Biochemist: The target is an anti-sigma regulatory factor (Ser/Thr protein kinase) from Lentzea.

Target sequence: MQNVAGIRRLARLALSGVPDDDLEDILLVVTELVSNAFDHGRSPRWMRLYLTLAPFAVRCEVDDTAPELPVLGKSRLGGFRGRGMVLVDQLATSWGAARGDGYKTVWAQFNREGSR

Starting nanobody, numbered sequentially: QVQLVESGGGLVQAGGSLRLSCAASGFTFPVWRMEWYRQAPGKEREGVALIFADGHGTRYADSVKGRFTISRDNAKNTVYLQMNSLKPEDTAVYYCNVEVPLTAYVSVFYWGQGTQVTVSA

Folding the sequences together gives this model.
Amino acid sequence: MQNVAGIRRLARLALSGVPDDDLEDILLVVTELVSNAFDHGRSPRWMRLYLTLAPFAVRCEVDDTAPELPVLGKSRLGGFRGRGMVLVDQLATSWGAARGDGYKTVWAQFNREGSR
Amino acid sequence: QVQLVESGGGLVQAGGSLRLSCAASGFTFPVWRMEWYRQAPGKEREGVALIFADGHGTRYADSVKGRFTISRDNAKNTVYLQMNSLKPEDTAVYYCNVEVPLTAYVSVFYWGQGTQVTVSA
């Protein structure tokens, strides 16, 4: 995984069918998930995007190999990045984290009724 | 923009046949593989059949092997699922899925809306 700006650009291209307003919110969340994986995770890192257009749904999953799960809260414990998962919690329909064998996945889901 | 449109579902009696289609368009990145999944009420979505983009090889779930055949028409960019000897347990919503690897570490999975298949006794 190269860098946050590059991943945001790839996600924009892959999700080009999503309406602009929804797309910007999704890209903000993707950026936050990826930034958290760089800031608090370990390589290797993986991202999976899932797109359904009707009914509209997007899911983003980001894997890394660090054992710590994310917590909801702004700069909980006064962390350098003051955002934590607050933006994700505000913009996504739902989000969560799961631990696997030697890795963790942090995910966010966006649902919308209807299609374009 | 990317579109996946499934069709061909319906109500059929046990022992009958249906042919599902998934028409794919609007991809700007190479498609790696196309798949059919299904989800029965109260169950998790399961893979049914896949076909690789280069026409090499197919794979089938054990429960459908010998009864279902996946094929691809590259000229129409369409994937088919021929379902023969249908059983009530094949009742599900059938989804087309396309995986597009953007990099070694980033993949996108596109899903269709699904088409209902109902097999009556």

Structural biologist: All structures and changes in binding here are computed predictions, not laboratory measurements.

Biochemist: The first mutant combines F29L in CDR1 with Y110N in CDR3. Binder Phe29 has no steady contact, while Tyr110 rests on target Leu51 and hydrogen-bonds to the backbone of target Ala14. What happens?

Structural biologist: Predicted affinity falls sharply, and the model finds no convincing pose. Asparagine probably lacks tyrosine's reach and packing surface, though F29L could contribute. The starting design remains the baseline.

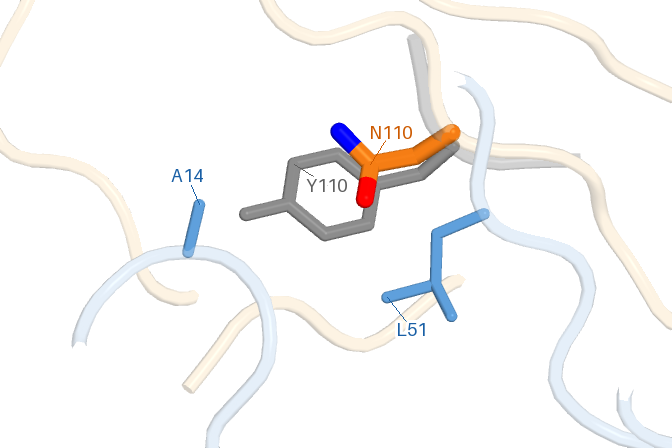
Y110N beside target Ala14 and Leu51, with the old side chain gray, the new one orange and target residues blue. Only one of the repeated predictions is pictured each time, with dashes for its possible hydrogen bonds; some don't hold up in repeat predictions, and the text doesn't count them.

Biochemist: What about V106K with S107G, both in CDR3? Val106 packs against target Met47, and Ser107 makes backbone hydrogen bonds with target Met47 and Leu49.

Structural biologist: That pair is predicted to be very damaging, with no reliable placement. Those bonds pair CDR3 with a target strand. Glycine may loosen that pairing, and charged lysine seems a poor neighbour for methionine.

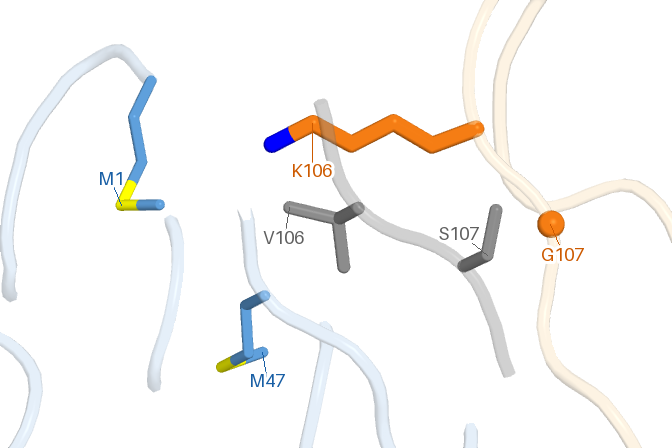
S107G and V106K overlaid on the earlier pose, near target Met1 and Met47.

Biochemist: Take Y105K and V108A in the same loop. Tyr105 lies against target Met1 and Trp46, its backbone bonded to Met47. Val108 contacts target Ala14 and Leu49.

Structural biologist: Predicted affinity rises, making this the baseline. Lys105 keeps Trp46 and the backbone bond, Ala108 only grazes valine's partners, and binder Trp111 gains packing on target Thr52. Smaller side chains may let the strand settle, but the contacts don't clearly explain the gain.

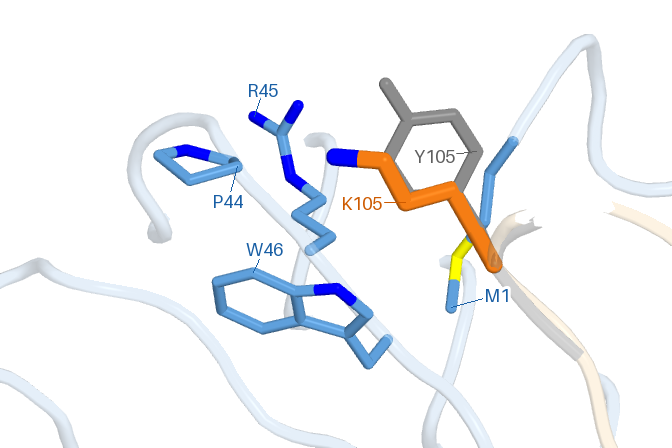
Y105K with target Met1, Pro44, Arg45 and Trp46.

Biochemist: And K105R, F109L and Y110N? Lys105 sits on target Trp46. Phe109 covers target Arg48 and Tyr50, with backbone bonds to Leu49 and Leu51, and Tyr110 bridges target Ala14 and Leu51.

Structural biologist: Predicted affinity is about unchanged, and the baseline stays. The nanobody docks differently, however: Arg105 and Asn110 have no steady contacts, and Leu109 merely brushes target Leu10 and Ala14. So this doesn't show that the original interface tolerates these changes.

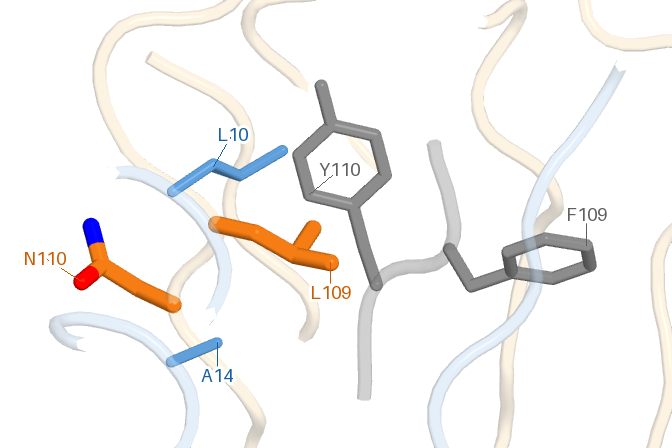
F109L and Y110N near target Leu10 and Ala14, with the old binder overlaid on the new pose.

Biochemist: How do S107F and F109V fare? Both positions pair with the target strand, and Phe109 also packs against its Arg48 and Tyr50.

Structural biologist: The modelled interaction gets weaker. The backbone bonds survive, but Val109 keeps only Tyr50 for packing. Target Arg48 now meets binder Phe107 and forms a salt bridge with binder Glu99. These additions apparently don't replace a ring at 109.

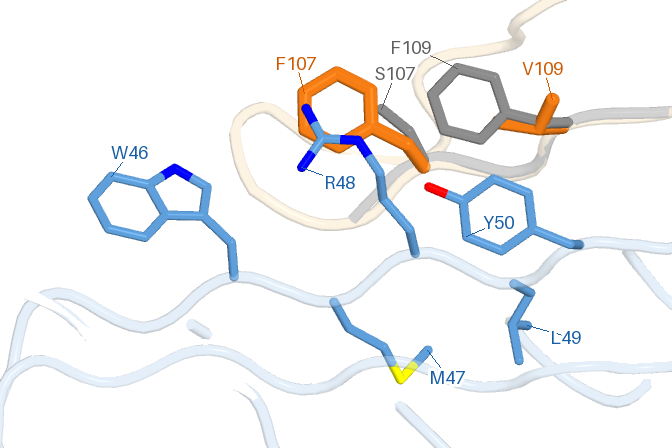
F109V and S107F along target Trp46, Met47, Arg48, Leu49 and Tyr50.

Biochemist: Suppose we take K105S, F109W and Y110F. The old side chains touch target Trp46, Arg48 with Tyr50, and Ala14 with Leu51, respectively.

Structural biologist: Predicted affinity is lower. Ser105 adds packing and a hydrogen bond to target Met1, but Trp109 loses Arg48. Phe110 stays on Leu51 yet has no hydroxyl for the Ala14 backbone. Either loss could matter, so aromatic character alone seems insufficient.

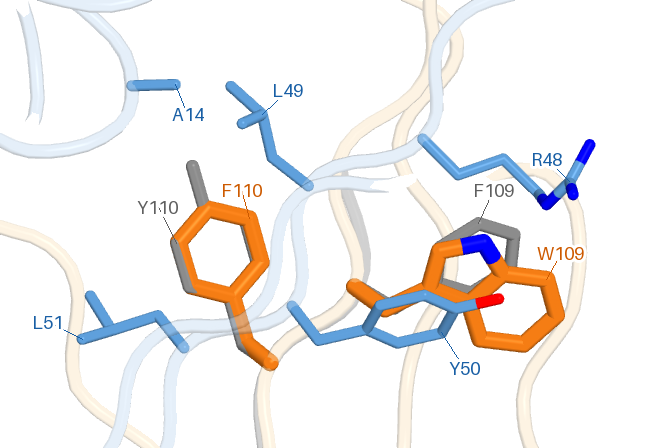
F109W and Y110F with target Ala14, Arg48, Leu49, Tyr50 and Leu51.

Biochemist: What of F29D with T103I in CDR3? In this baseline, Phe29 skims Leu10 and Leu13 on a target helix, and Thr103 just reaches Leu10.

Structural biologist: This mutant is less likely to bind, by the model. Ile103 packs against Leu10, while Asp29 makes no lasting contact. A carboxylate probably suits those leucines poorly, though the extra bulk at 103 may also cost something.

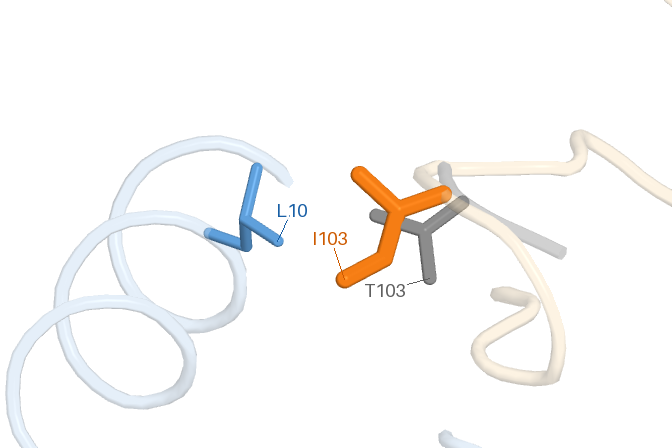
T103I next to target Leu10.

Biochemist: Then S107R and Y110V? Ser107 pairs with the backbone of target Met47 and Leu49, and Tyr110 links target Leu51 to Ala14.

Structural biologist: Predicted affinity drops steeply, and no dependable pose emerges. Arg107 might be repelled by target Arg48, while valine cannot supply tyrosine's side-chain hydrogen bond.

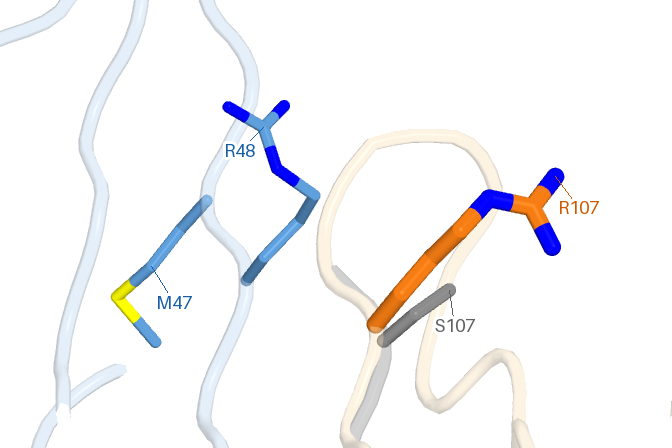
S107R near target Met47 and Arg48.

Biochemist: Consider F29L, K105I and Y110A. Phe29 lightly touches the target's helical leucines, Lys105 lies on target Trp46, and Tyr110 contacts target Ala14 and Leu51.

Structural biologist: The modelled interaction gets much weaker, leaving the placement uncertain. Alanine removes both ring and hydroxyl at 110, a plausible cause, although the accompanying changes can't be excluded.

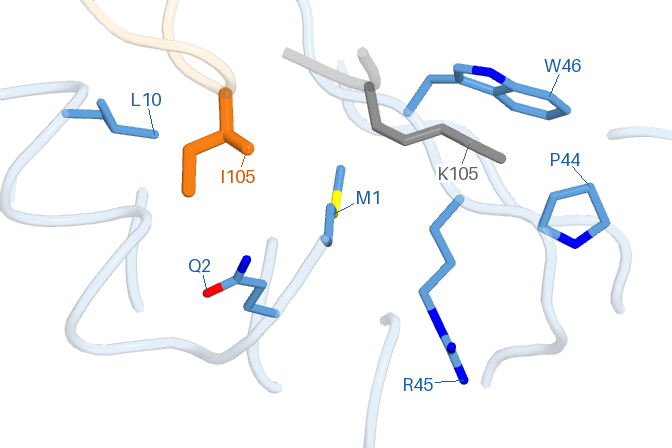
K105I overlaid on the earlier pose, with target Met1, Gln2, Leu10, Pro44, Arg45 and Trp46.

Biochemist: What happens with L102W, F109V and Y110P? Leu102 in CDR3 rests on target Leu10, while Phe109 and Tyr110 lie along the target strand from Arg48 to Leu51.

Structural biologist: By the model, it is far less likely to bind, and it has no trustworthy pose. Proline lacks a backbone NH and may distort the paired strand. Both original rings are gone too, and tryptophan could crowd the helix.

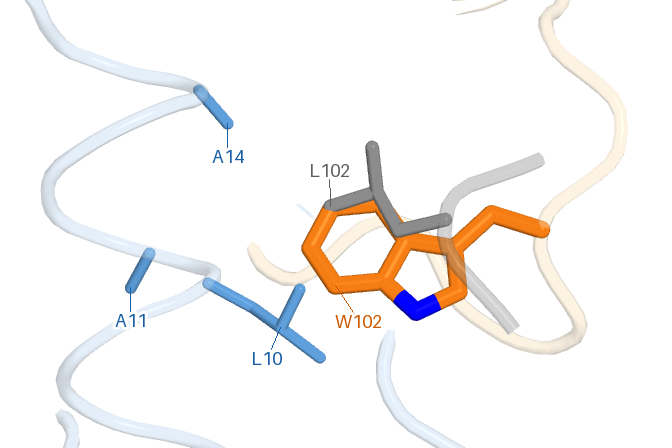
L102W overlaid on the earlier pose, beside target Leu10, Ala11 and Ala14.

Biochemist: How about K105W and V106Q? Lys105 touches target Trp46 and bonds to the Met47 backbone, and Val106 leans on Met47.

Structural biologist: Together they are predicted to be severely damaging, and the model can't settle on a complex. As with lysine earlier, a polar residue at 106 may spoil the hydrophobic contact. This pair can't tell us what tryptophan does alone.

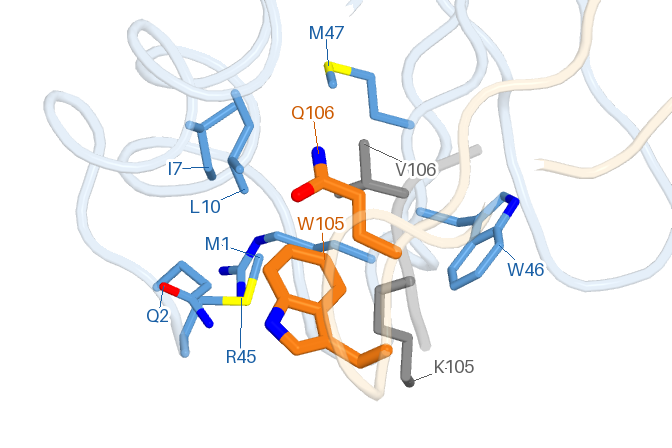
K105W and V106Q among target Met1, Gln2, Ile7, Leu10, Arg45, Trp46 and Met47.

Biochemist: And T103A, F109R and Y110F? Thr103 grazes target Leu10, Phe109 covers target Arg48 and Tyr50, and Tyr110 bonds to target Ala14.

Structural biologist: Predicted affinity falls. Ala103 brushes target Gln2 and Leu10. Arg109 keeps its backbone bonds and Tyr50 but loses Arg48, perhaps through charge repulsion. Phe110 again lacks the Ala14 bond, and binder Val106 slips off Met47. Several losses probably add up.

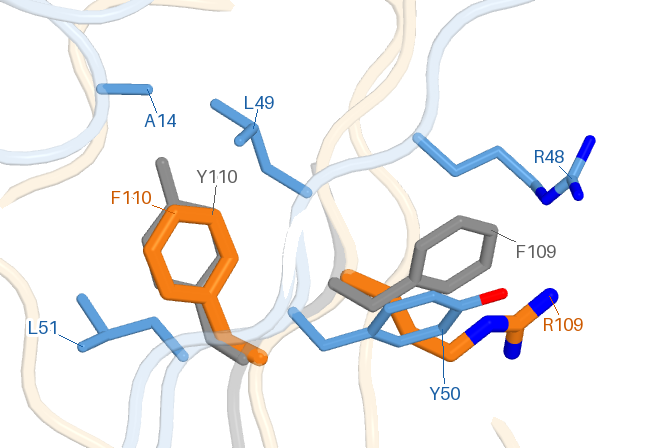
F109R and Y110F with target Ala14, Arg48, Leu49, Tyr50 and Leu51.

Biochemist: What about V48A, L102I and K105W? The binder's framework Val48 has no steady target contact, Leu102 meets target Leu10, and Lys105 meets target Trp46.

Structural biologist: Predicted affinity is higher, and this becomes the baseline. Ala48 stays off the target, and Ile102 keeps Leu10. Trp105 retains the backbone bond and nestles among target Gln2, Ile7, Phe38, Arg45, Trp46 and Met47. Binder Val2 gains a backbone hydrogen bond to target Ser16, and Phe29 packs on Leu13.

The broad indole filling a largely hydrophobic site is the likeliest reason, though it isn't isolated. That also casts suspicion on V106Q in the earlier Trp105 mutant.

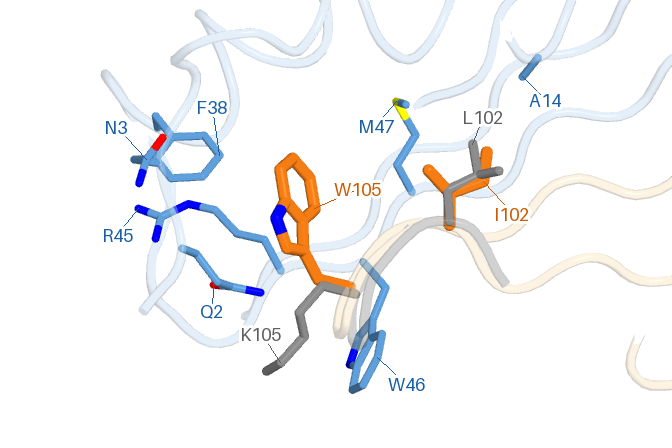
K105W and L102I with target Gln2, Asn3, Ala14, Phe38, Arg45, Trp46 and Met47.

Biochemist: Now F52Y in CDR2, with V100T and V106I in CDR3? Neither Phe52 nor Val100 steadily touches the target, while Val106 contacts its Met47.

Structural biologist: The combination is predicted to be advantageous and is carried forward as the baseline. Tyr52 and Thr100 make no steady contact either, and Ile106 stays on Met47. In CDR1, Thr28 gains target Leu13 and Phe29 gains Ala14. Isoleucine may fit more snugly, or the other changes may reposition the loops.

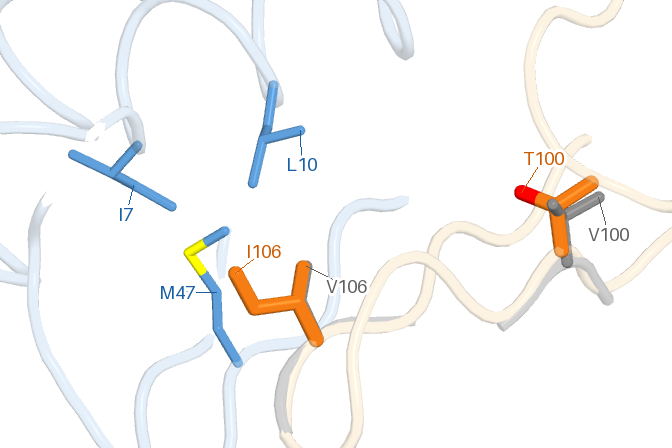
V106I and V100T near target Ile7, Leu10 and Met47.

Biochemist: How do T28I, I102Y and T103M do? Thr28 sits on target Leu13, Ile102 on target Leu10, and Thr103 only skims Leu10.

Structural biologist: Predicted affinity is far lower. Ile28 keeps Leu13 and Met103 packs on Leu10, but Tyr102 shifts to target Ala14, and binder Phe29 loses both Leu13 and Ala14. The larger side chains probably displace Phe29 from the helix.

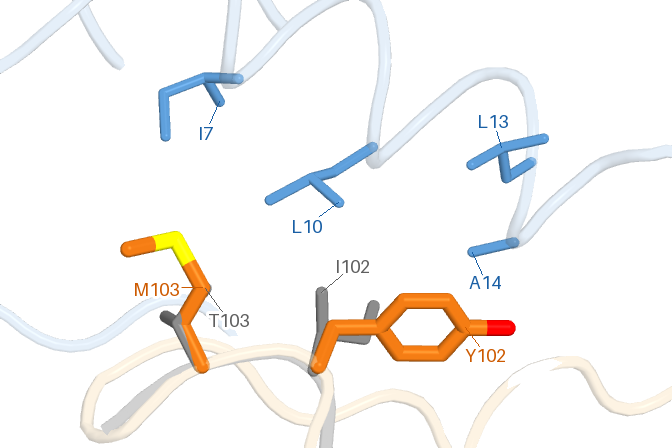
I102Y and T103M beside target Ile7, Leu10, Leu13 and Ala14.

Biochemist: And W105T, I106V and S107L? Trp105 fills the site around target Phe38 and Trp46, Ile106 touches target Met47, and Ser107 pairs with the target strand.

Structural biologist: The modelled interaction gets considerably weaker. The backbone bonds persist and Val106 keeps Met47, but Thr105 packs only on Trp46. Leu107 adds no packing, and binder Thr28 leaves target Leu13. Emptying the tryptophan's site is probably the main cost, since valine at 106 serves in earlier baselines.

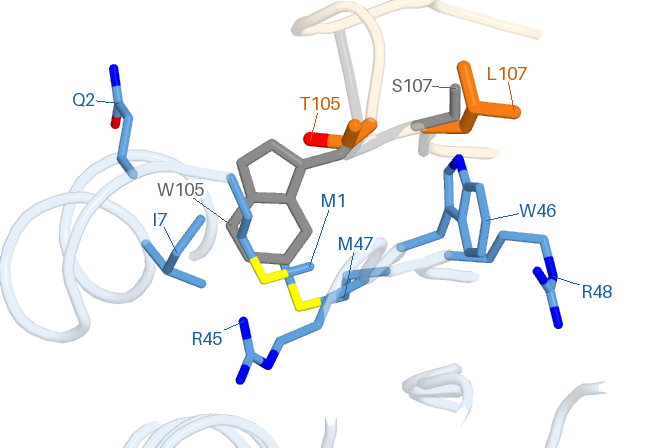
W105T and S107L with target Met1, Gln2, Ile7, Arg45, Trp46, Met47 and Arg48.

Biochemist: Which design comes out best overall?

Structural biologist: The baseline carrying V48A, F52Y, V100T, L102I, Y105W, V106I and V108A. Its predicted affinity is far higher than the starting design's, and its interface is modelled with confidence.

Final sequence: QVQLVESGGGLVQAGGSLRLSCAASGFTFPVWRMEWYRQAPGKEREGAALIYADGHGTRYADSVKGRFTISRDNAKNTVYLQMNSLKPEDTAVYYCNVETPITAWISAFYWGQGTQVTVSA

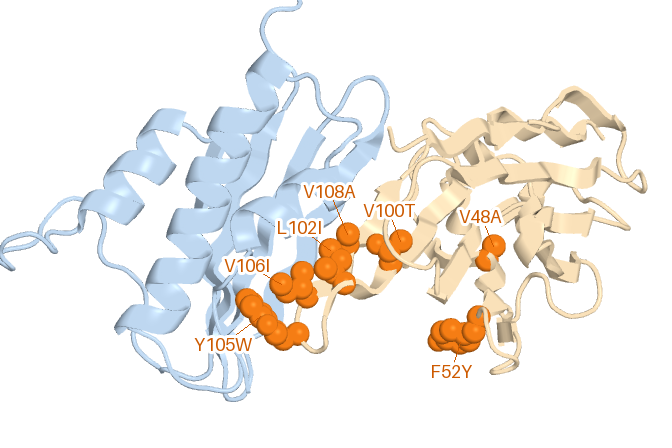
The whole final complex, with the target pale blue, the binder pale orange and side chains that differ from the start as orange spheres.

Biochemist: So what does this target want from a binder?

Structural biologist: The predictions favor a strand that pairs, through binder positions 105, 107, 109 and 111, with the backbone of target Met47, Leu49 and Leu51. Along it they favor tryptophan at 105 for the site around target Phe38 and Trp46, a branched hydrophobe at 106 against Met47, and small serine and alanine at 107 and 108. Phenylalanine at 109 covers target Arg48 and Tyr50, and tyrosine at 110 packs on Leu51 while bonding to Ala14.

On the target helix, they favor binder Thr28, Phe29 and Ile102 against Leu10, Leu13 and Ala14. They disfavor polar residues at 106, charge at 29, extra bulk at 102 and 103, and replacing Ser107, Phe109 or Tyr110 in this pose. Because the changes come in groups, each single-position preference remains an inference.